Designing a minibinder against a PilT-like protein

The starting design is a helical minibinder of 84 residues that rests its second and third helices against a PilT-like protein from Methylococcaceae. All structures and outcomes here come from computation, and no affinity has been measured.

Target sequence: MTKQVVLDASAVLAYLQDETGHEKVHEVLVEGRGILSTVNAAEVVGKLLEAGLAELSVKSVMDNLELQIEPFDDKQAWETGKLRLSTREIGLSLGDRACLTLAYLKKLPVITADKHWDKLATGVKVIQLR

Starting binder: HRLSEEEMLRYFDVLAEKLARIIREQGRPSARERFALLTQGQAIFEGGGLSPEAHDEFVRIFMRAVDRGSTEELRAYLREVAKR

Backbone model:
């Protein structure tokens, strides 16, 4: 039995862009273990559009990521809001806090390419891409 | 500097051959392979000064090539558009 893992937007982008550590994300995806919040999916969509990809191209990429897309709900919204104060000094975005909330509530680790996550003092296990 | 017709044809041939190889070897491109090929195509269209409409059509033809398992239509389109 292999444990599921939550991805933040930086991990997905690192995978798509063939950056250092993408192999770890690849393993998660081919094994069907990846979970992505709809908030982080929106971030990835936005980044791809900013890179100039047509909407149809972005849709094709996103539809083929083979991730479990997890809706952002009322319970998550409350928990994500509370994280603003405790993570203020680190400068985590709304999307980062939503990702952290999802992992916290599901008791799952997070994969990220963002070194700022190393400074967190939460109960969530963080797996860094290198 | 704007890409010449010859340069566009070279880059388009590389793109089409990459997609054809992926189709032959694994059937369908992954999300990462789609990202790479579509960003490469976008760069060629922008570098060649081709219209946004021509780029949108490229994307539709790319999707059809994946769905149908053939790059024949894609190659024909890319050769024609490079002459613009």
């Amino acid at each position: 039995m292999t444990k599921q893992v939550v991805l933040d937007a930086s991990a997905v982008l690192a995978y798509l862009q063939d950056e250092t550590g993408h192999e770890k994300v690849h393993e998660v995806l081919v094994e069907g273990r990846g979970i992505l919040s709809t908030v982080n999916a929106a971030e990835v969509v936005g980044k791809l559009l900013e890179a100039g990809l047509a909407e149809l191209s972005v849709k094709s990429v996103m539809d083929n990521l083979e991730l479990q897309i997890e809706p952002f709900d009322d319970k998550q919204a409350w928990e994500t809001g509370k994280l603003r104060l405790s993570t203020r000094e680190i400068g985590l975005s709304l999307g980062d806090r939503a990702c952290l909330t999802l992992a916290y509530l599901k008791k799952l680790p997070v994969i990220t390419a963002d070194k700022h996550w190393d400074k967190l003092a939460t109960g969530v296990k963080v797996i860094q891409l290198r | 500097h704007r890409l010449s017709e010859e340069e566009m044809l070279r880059y388009f041939d590389v793109l089409a051959e990459k997609l054809a190889r992926i189709i032959r070897e694994q059937g369908r491109p992954s999300a990462r392979e789609r990202f790479a090929l579509l960003t490469q195509g976008q760069a060629i269209f922008e570098g060649g000064g081709l219209s946004p409409e021509a780029h949108d059509e490229f994307v539709r033809i790319f999707m059809r090539a994946v769905d149908r398992g053939s790059t024949e239509e894609l190659r024909a389109y890319l050769r024609e558009v490079a002459k613009r």

On the binder's second helix, Phe35 sits among the target's Leu16, Gln17, Leu48 and Leu53. Binder Arg32 forms a salt bridge with target Asp18, and binder Arg34 hydrogen-bonds to target Ser60. From the third helix, Val59 and Met63 lean on target Leu56. Every mutation below is in the binder, and each variant is compared with the current lead, initially this design.

The first variant, Ala31Ile + Leu38Val + Asp56Asn, is a far poorer predicted binder. In the lead, Ala31 fits against target Val61, Asn64 and Leu65, Leu38 meets target Ser57, and Asp56 grazes target Ala54. The variant has no reliable docked position. Isoleucine may crowd the alanine's space while valine shortens the reach to Ser57, but the effects cannot be separated.

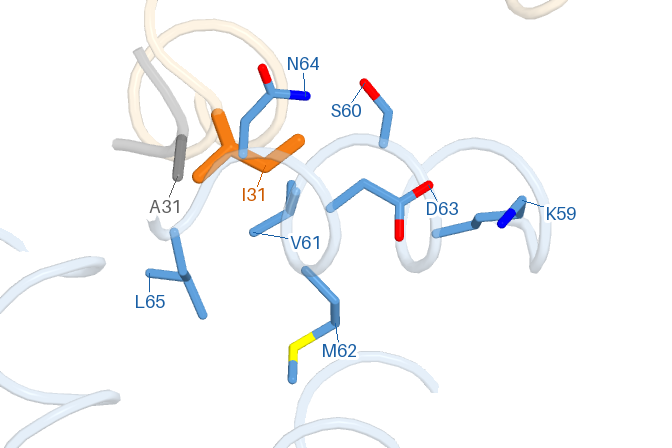
Ala31Ile overlaid on the earlier pose near target Val61, Asn64 and Leu65, with the old side chain gray, the new one orange and target residues blue. These views use one predicted model apiece and draw its polar contacts as dashes; only those that persist from model to model count as bonds in the text.

Arg60Leu, on the third helix, ranks better. The arginine only brushes target Leu56, whereas the leucine packs against it. A nonpolar side chain probably covers this hydrophobic residue better than a charged one does. The variant becomes the current lead.

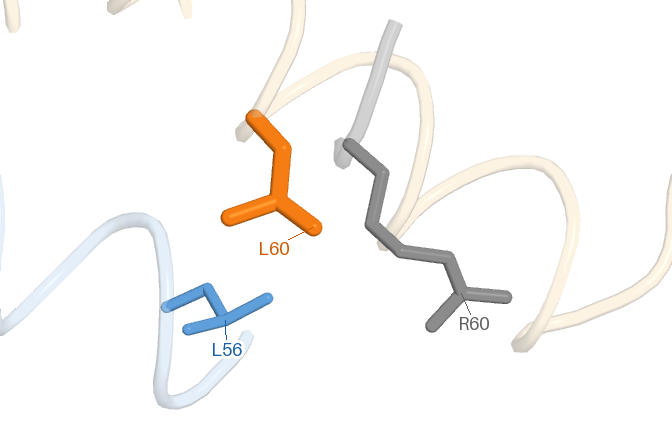
Arg60Leu beside target Leu56.

With Arg32Glu + Val59Asn + Leu60Met, predicted affinity falls steeply, and the binder cannot be placed with confidence. Glutamate puts a negative charge where Arg32 paired with target Asp18, and asparagine makes a hydrophobic contact with target Leu56 polar. Either could outweigh the milder exchange of leucine for methionine, also at Leu56.

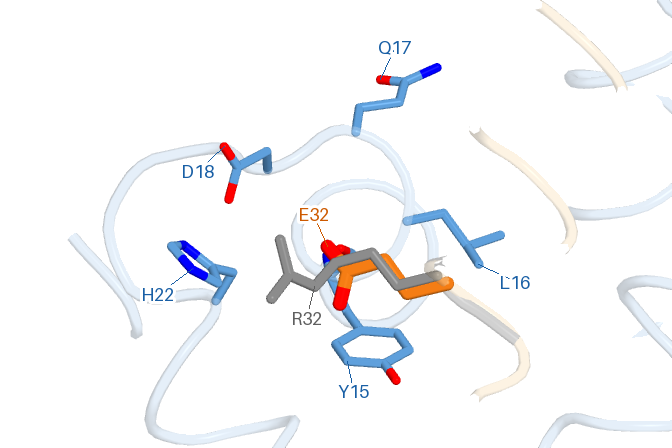
Arg32Glu overlaid on the earlier pose near target Tyr15, Leu16 and Asp18.

Ser30Thr + Arg34Lys + Phe35Leu ranks far worse. Lys34 keeps the arginine's hydrogen bonds to target Ser60 and Asn64, and Thr30, in a loop, makes only glancing contacts. Leu35 retains the phenylalanine's hydrophobic partners but loses target Gln17. It may fill the pocket less well, though the largely preserved contacts hardly explain so large a drop.

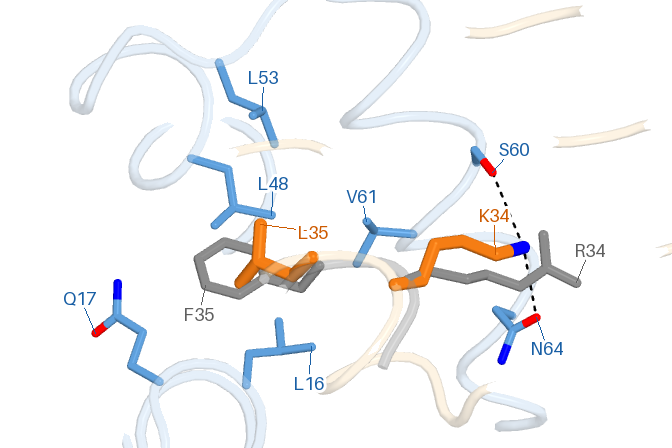
Phe35Leu and Arg34Lys with target Leu16, Gln17, Leu53, Ser60 and Asn64.

Arg32Ile + Phe35Glu + Val59Ala is predicted to be very harmful, and no dependable complex emerges. Isoleucine cannot form the salt bridge to target Asp18, glutamate brings charge to a leucine-lined pocket, and alanine offers target Leu56 less surface. Each is a plausible cause.

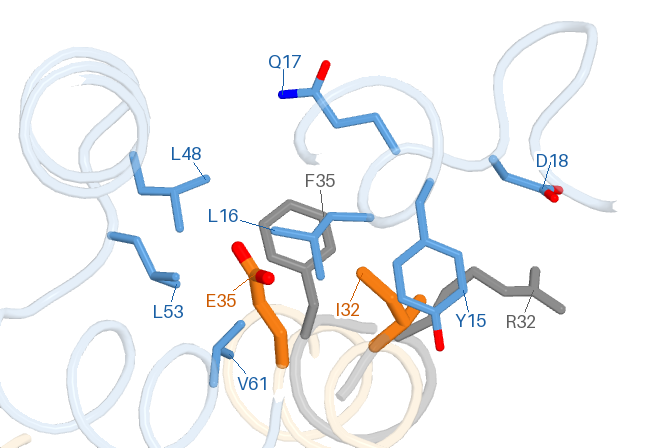
Arg32Ile and Phe35Glu overlaid on the earlier pose near target Leu16, Asp18, Leu48 and Leu53.

Ser4Arg + Leu9Glu + Pro52Glu is a poorer predicted binder. These positions, in the opening loop and the first and third helices, have no sustained contact with the target before or after mutation. The interface therefore offers no explanation, although an effect on the binder's own fold is possible.

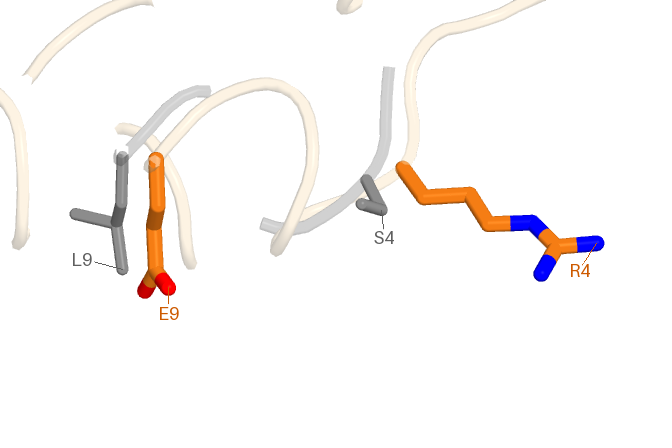
Ser4Arg and Leu9Glu, with no target residue near enough to show.

Arg28Thr + Leu38Thr + Leu60Ile ranks much worse, leaving the binding mode uncertain. In the lead, Arg28 reaches from a loop to hydrogen-bond with target Asn64, while the leucines lie against target Ser57 and Leu56. Threonine may be too short for the roles at 28 and 38, and side chains that branch close to the backbone, as these do, generally suit helices less than leucine.

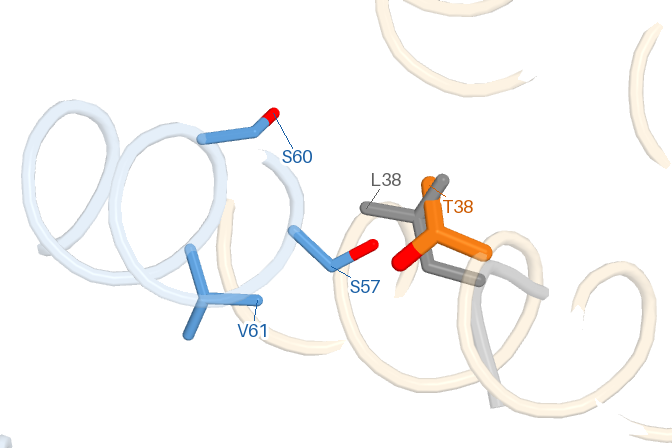
Leu38Thr overlaid on the earlier pose near target Ser57, Ser60 and Val61.

For Arg34Lys + Leu38Gly + Asp56Thr, predicted affinity falls sharply, with no trustworthy placement. Lysine could still donate hydrogen bonds to target Ser60 and Asn64, but glycine removes the side chain that met target Ser57 and may loosen the second helix. Threonine also replaces an aspartate that now rests on target Leu56, so the blame cannot be assigned.

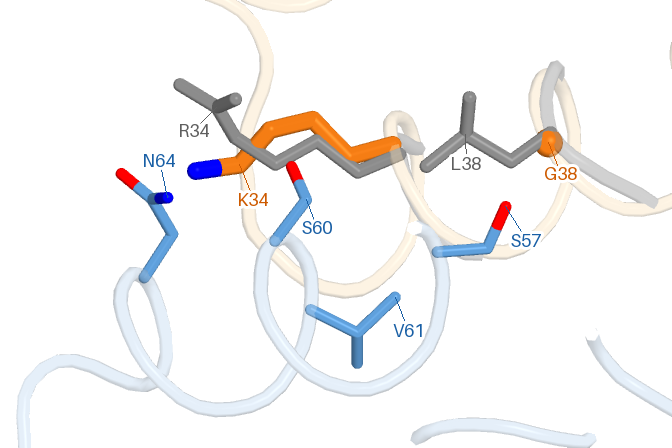
Arg34Lys and Leu38Gly overlaid on the earlier pose near target Ser57, Ser60 and Asn64.

Arg34Ile + His55Phe + Met63Asn is a far better predicted binder. Ile34 gives up the arginine's hydrogen bonds and packs against target Ser60, Val61 and Asn64. Phe55 settles on target Ala54, which histidine only skimmed, and Asn63 hydrogen-bonds to Ser60 where methionine packed. Binder Arg32 also gains packing on target His22. A closer nonpolar fit may be responsible, but this comparison cannot single out a mutation. All three enter the current lead.

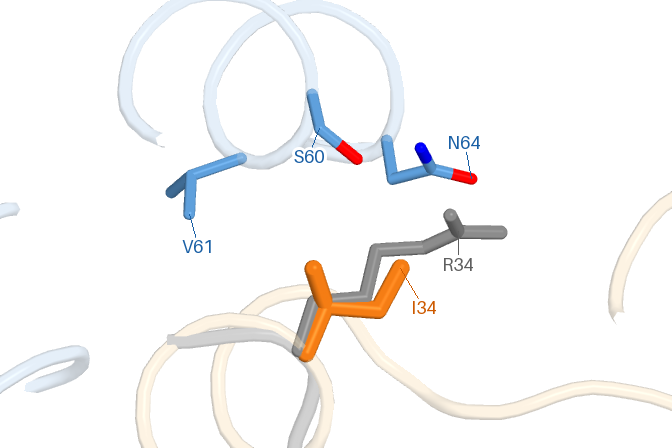
Arg34Ile beside target Ser60, Val61 and Asn64.

Asn63Met, a reversion, is predicted to be harmless, ranking about level with the lead. The hydrogen bond to target Ser60 gives way to packing, and binder Ile34 loses touch with target Ser60 and Val61. Those contacts thus seem dispensable, and Asn63 is unlikely to explain the preceding gain. The lead keeps its asparagine.

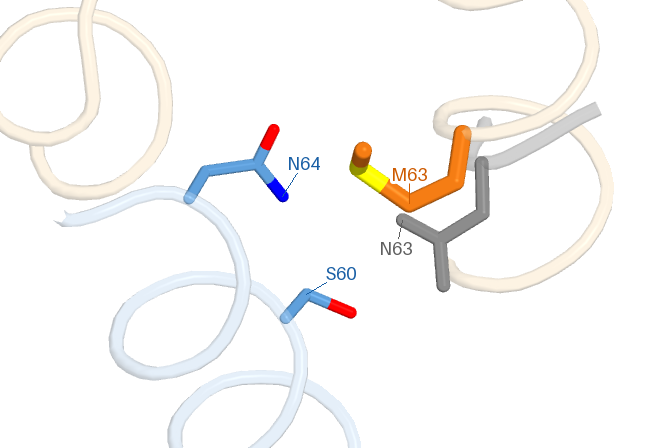
Asn63Met near target Ser60 and Asn64.

Gln42Leu + Asp56Glu + Leu60Glu ranks far worse and yields no convincing complex. Gln42 hydrogen-bonds to the target backbone at Gly52 and Ala54, which a leucine side chain cannot do. The glutamates both replace residues resting on target Leu56, and the one at 60 returns charge to a position where leucine outranked arginine.

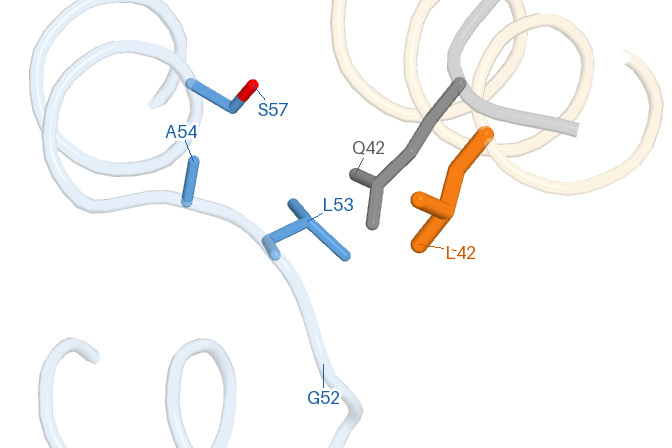
Gln42Leu beside target Gly52, Leu53 and Ala54.

Predicted affinity falls a long way with Ile34Phe + Phe35Trp + Phe55Ile, and the docking becomes unreliable. Larger rings at neighboring positions 34 and 35 may overfill the space around target Val61, which both original residues touch. The isoleucine at 55 also alters the contact with target Ala54, so crowding remains an inference.

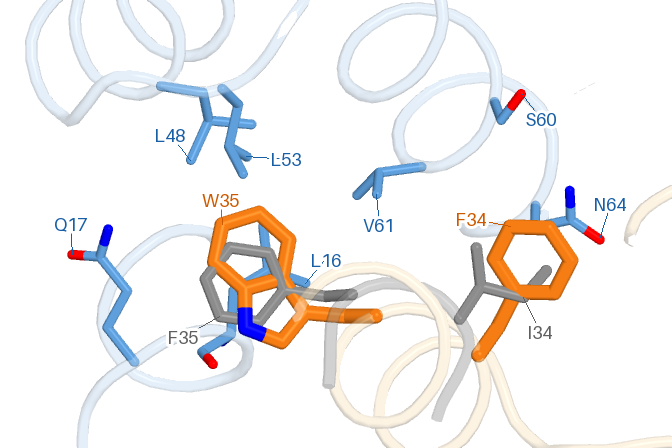
Phe35Trp and Ile34Phe with target Leu16, Leu53, Val61 and Asn64.

Ala31Leu + Arg32Asn + Phe35Ile is a much poorer predicted binder, without a well-defined position on the target. Leucine adds bulk against target Asn64 and Leu65, asparagine lacks the charge to pair with target Asp18, and isoleucine removes the ring from the pocket at target Leu16 and Leu53. Any of these could unseat the second helix.

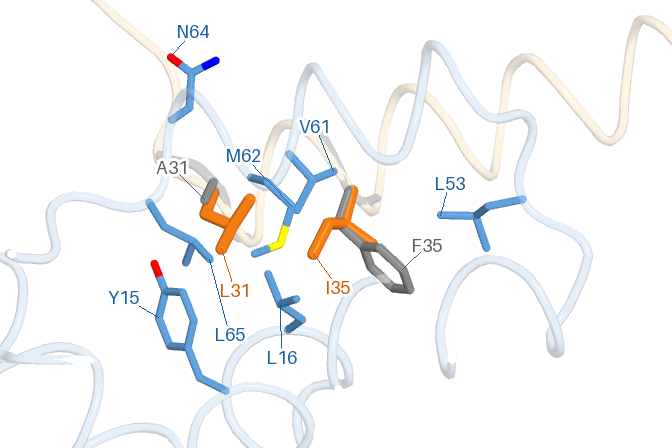
Ala31Leu and Phe35Ile overlaid on the earlier pose near target Leu16, Leu53, Asn64 and Leu65.

With Tyr11Asp + Phe55His + Asn63Met, predicted affinity rises. Position 11, on the first helix, stays clear of the target. His55 only grazes target Ala54 and Ser57, Met63 again packs on target Ser60, and binder Gln42 gains contact with target Leu53. Because Asn63Met alone was neutral, the gain probably involves position 11 or 55, though the contacts do not clearly show how. This becomes the current lead. With 55 and 63 restored, Ile34 looks the likeliest source of the earlier large gain.

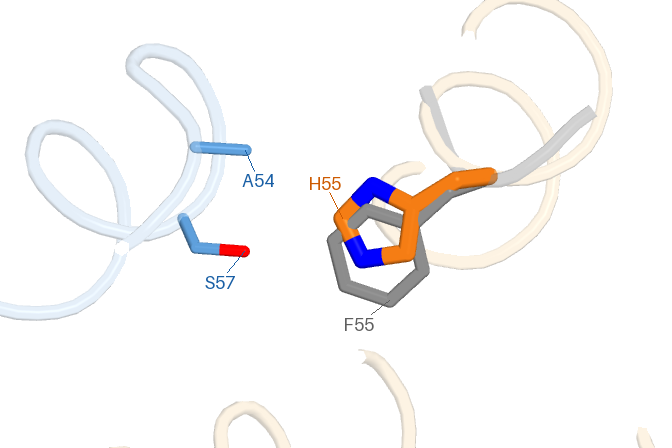
Phe55His near target Ala54 and Ser57.

Met63Ile ranks worse. Both side chains pack on target Ser60, so the contacts do not explain the difference. Since methionine and asparagine performed alike here, isoleucine's branching next to the backbone may matter more than polarity.

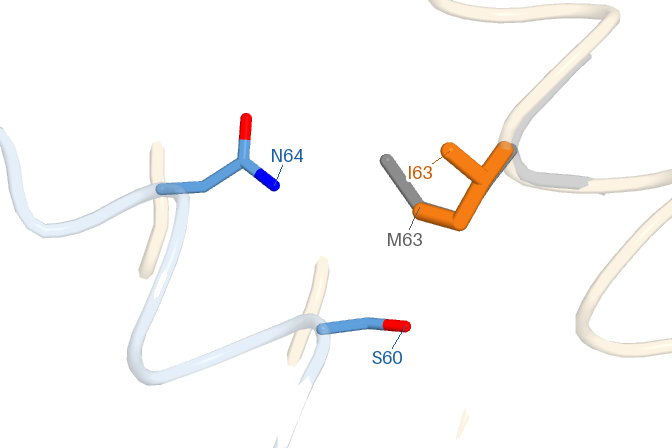
Met63Ile near target Ser60 and Asn64.

Arg28Ala + Phe35Glu + Gln42Thr is predicted to be severely harmful, with no credible binding mode. Alanine cannot make the side-chain hydrogen bond to target Asn64, and threonine may fall short of the target backbone at Gly52 and Ala54. Glutamate again places charge at the hydrophobic pocket, where burying it would probably be costly.

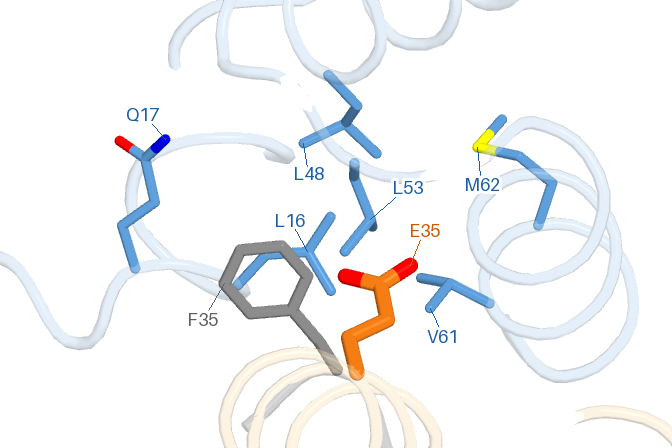
Phe35Glu overlaid on the earlier pose near target Leu16, Leu48, Leu53 and Val61.

Thr39Lys leaves predicted affinity essentially unchanged. Both residues make only faint contact with target Leu53, suggesting that this second-helix position lies at the rim, where a charge can stay in solvent. The lead retains threonine.

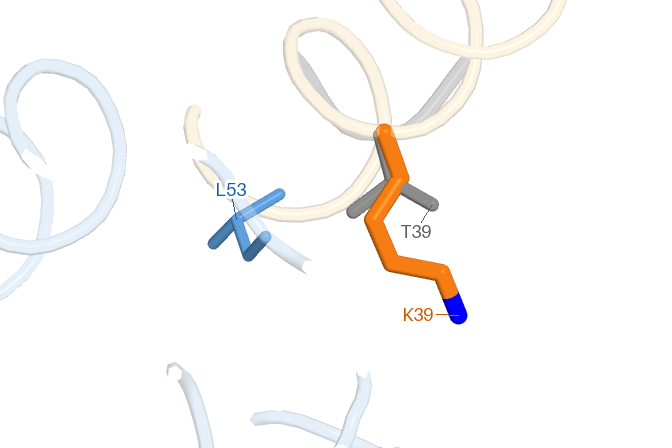
Thr39Lys near target Leu53.

The best design overall is therefore the lead produced by Tyr11Asp + Phe55His + Asn63Met. It differs from the start by Tyr11Asp + Arg34Ile + Arg60Leu, ranks far better, and has a confidently predicted interface.

Final binder: HRLSEEEMLRDFDVLAEKLARIIREQGRPSAREIFALLTQGQAIFEGGGLSPEAHDEFVLIFMRAVDRGSTEELRAYLREVAKR

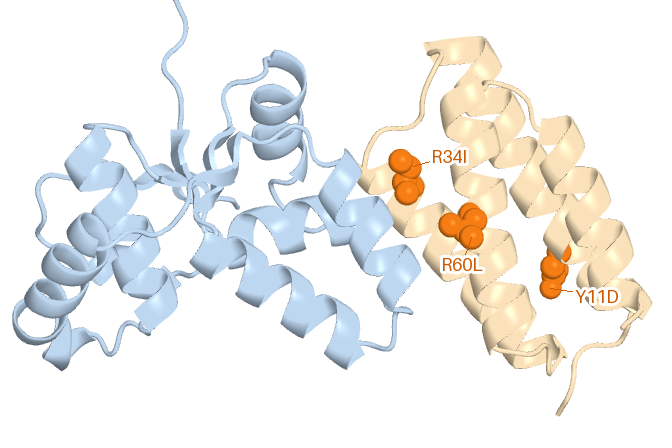
The final complex, with the target pale blue, the binder pale orange and side chains that differ from the start as orange spheres.

For this target, the predictions favor a hydrophobic center with polar anchors around it. On the binder's second helix, that means Phe35 in the pocket formed by target Leu16, Gln17, Leu48, Leu53 and Val61, a small Ala31 against Asn64 and Leu65, a compact Ile34 on Asn64, and Leu38 on Ser57. The binder's anchors are Arg32 at target Asp18, Arg28 at Asn64, and Gln42 at the backbone of Gly52 and Ala54. On the third helix, nonpolar Val59 and Leu60 cover target Leu56 alongside binder Asp56, while methionine or asparagine at 63 suits target Ser60.

The predictions argue against replacing Phe35, enlarging Ala31, shortening Leu38, removing the polar anchors, or using a charged residue at 60 or isoleucine at 63. Single mutations support the preferences at 60 and 63. The rest come from combined mutations, and are best read as likely preferences of the interface as a whole.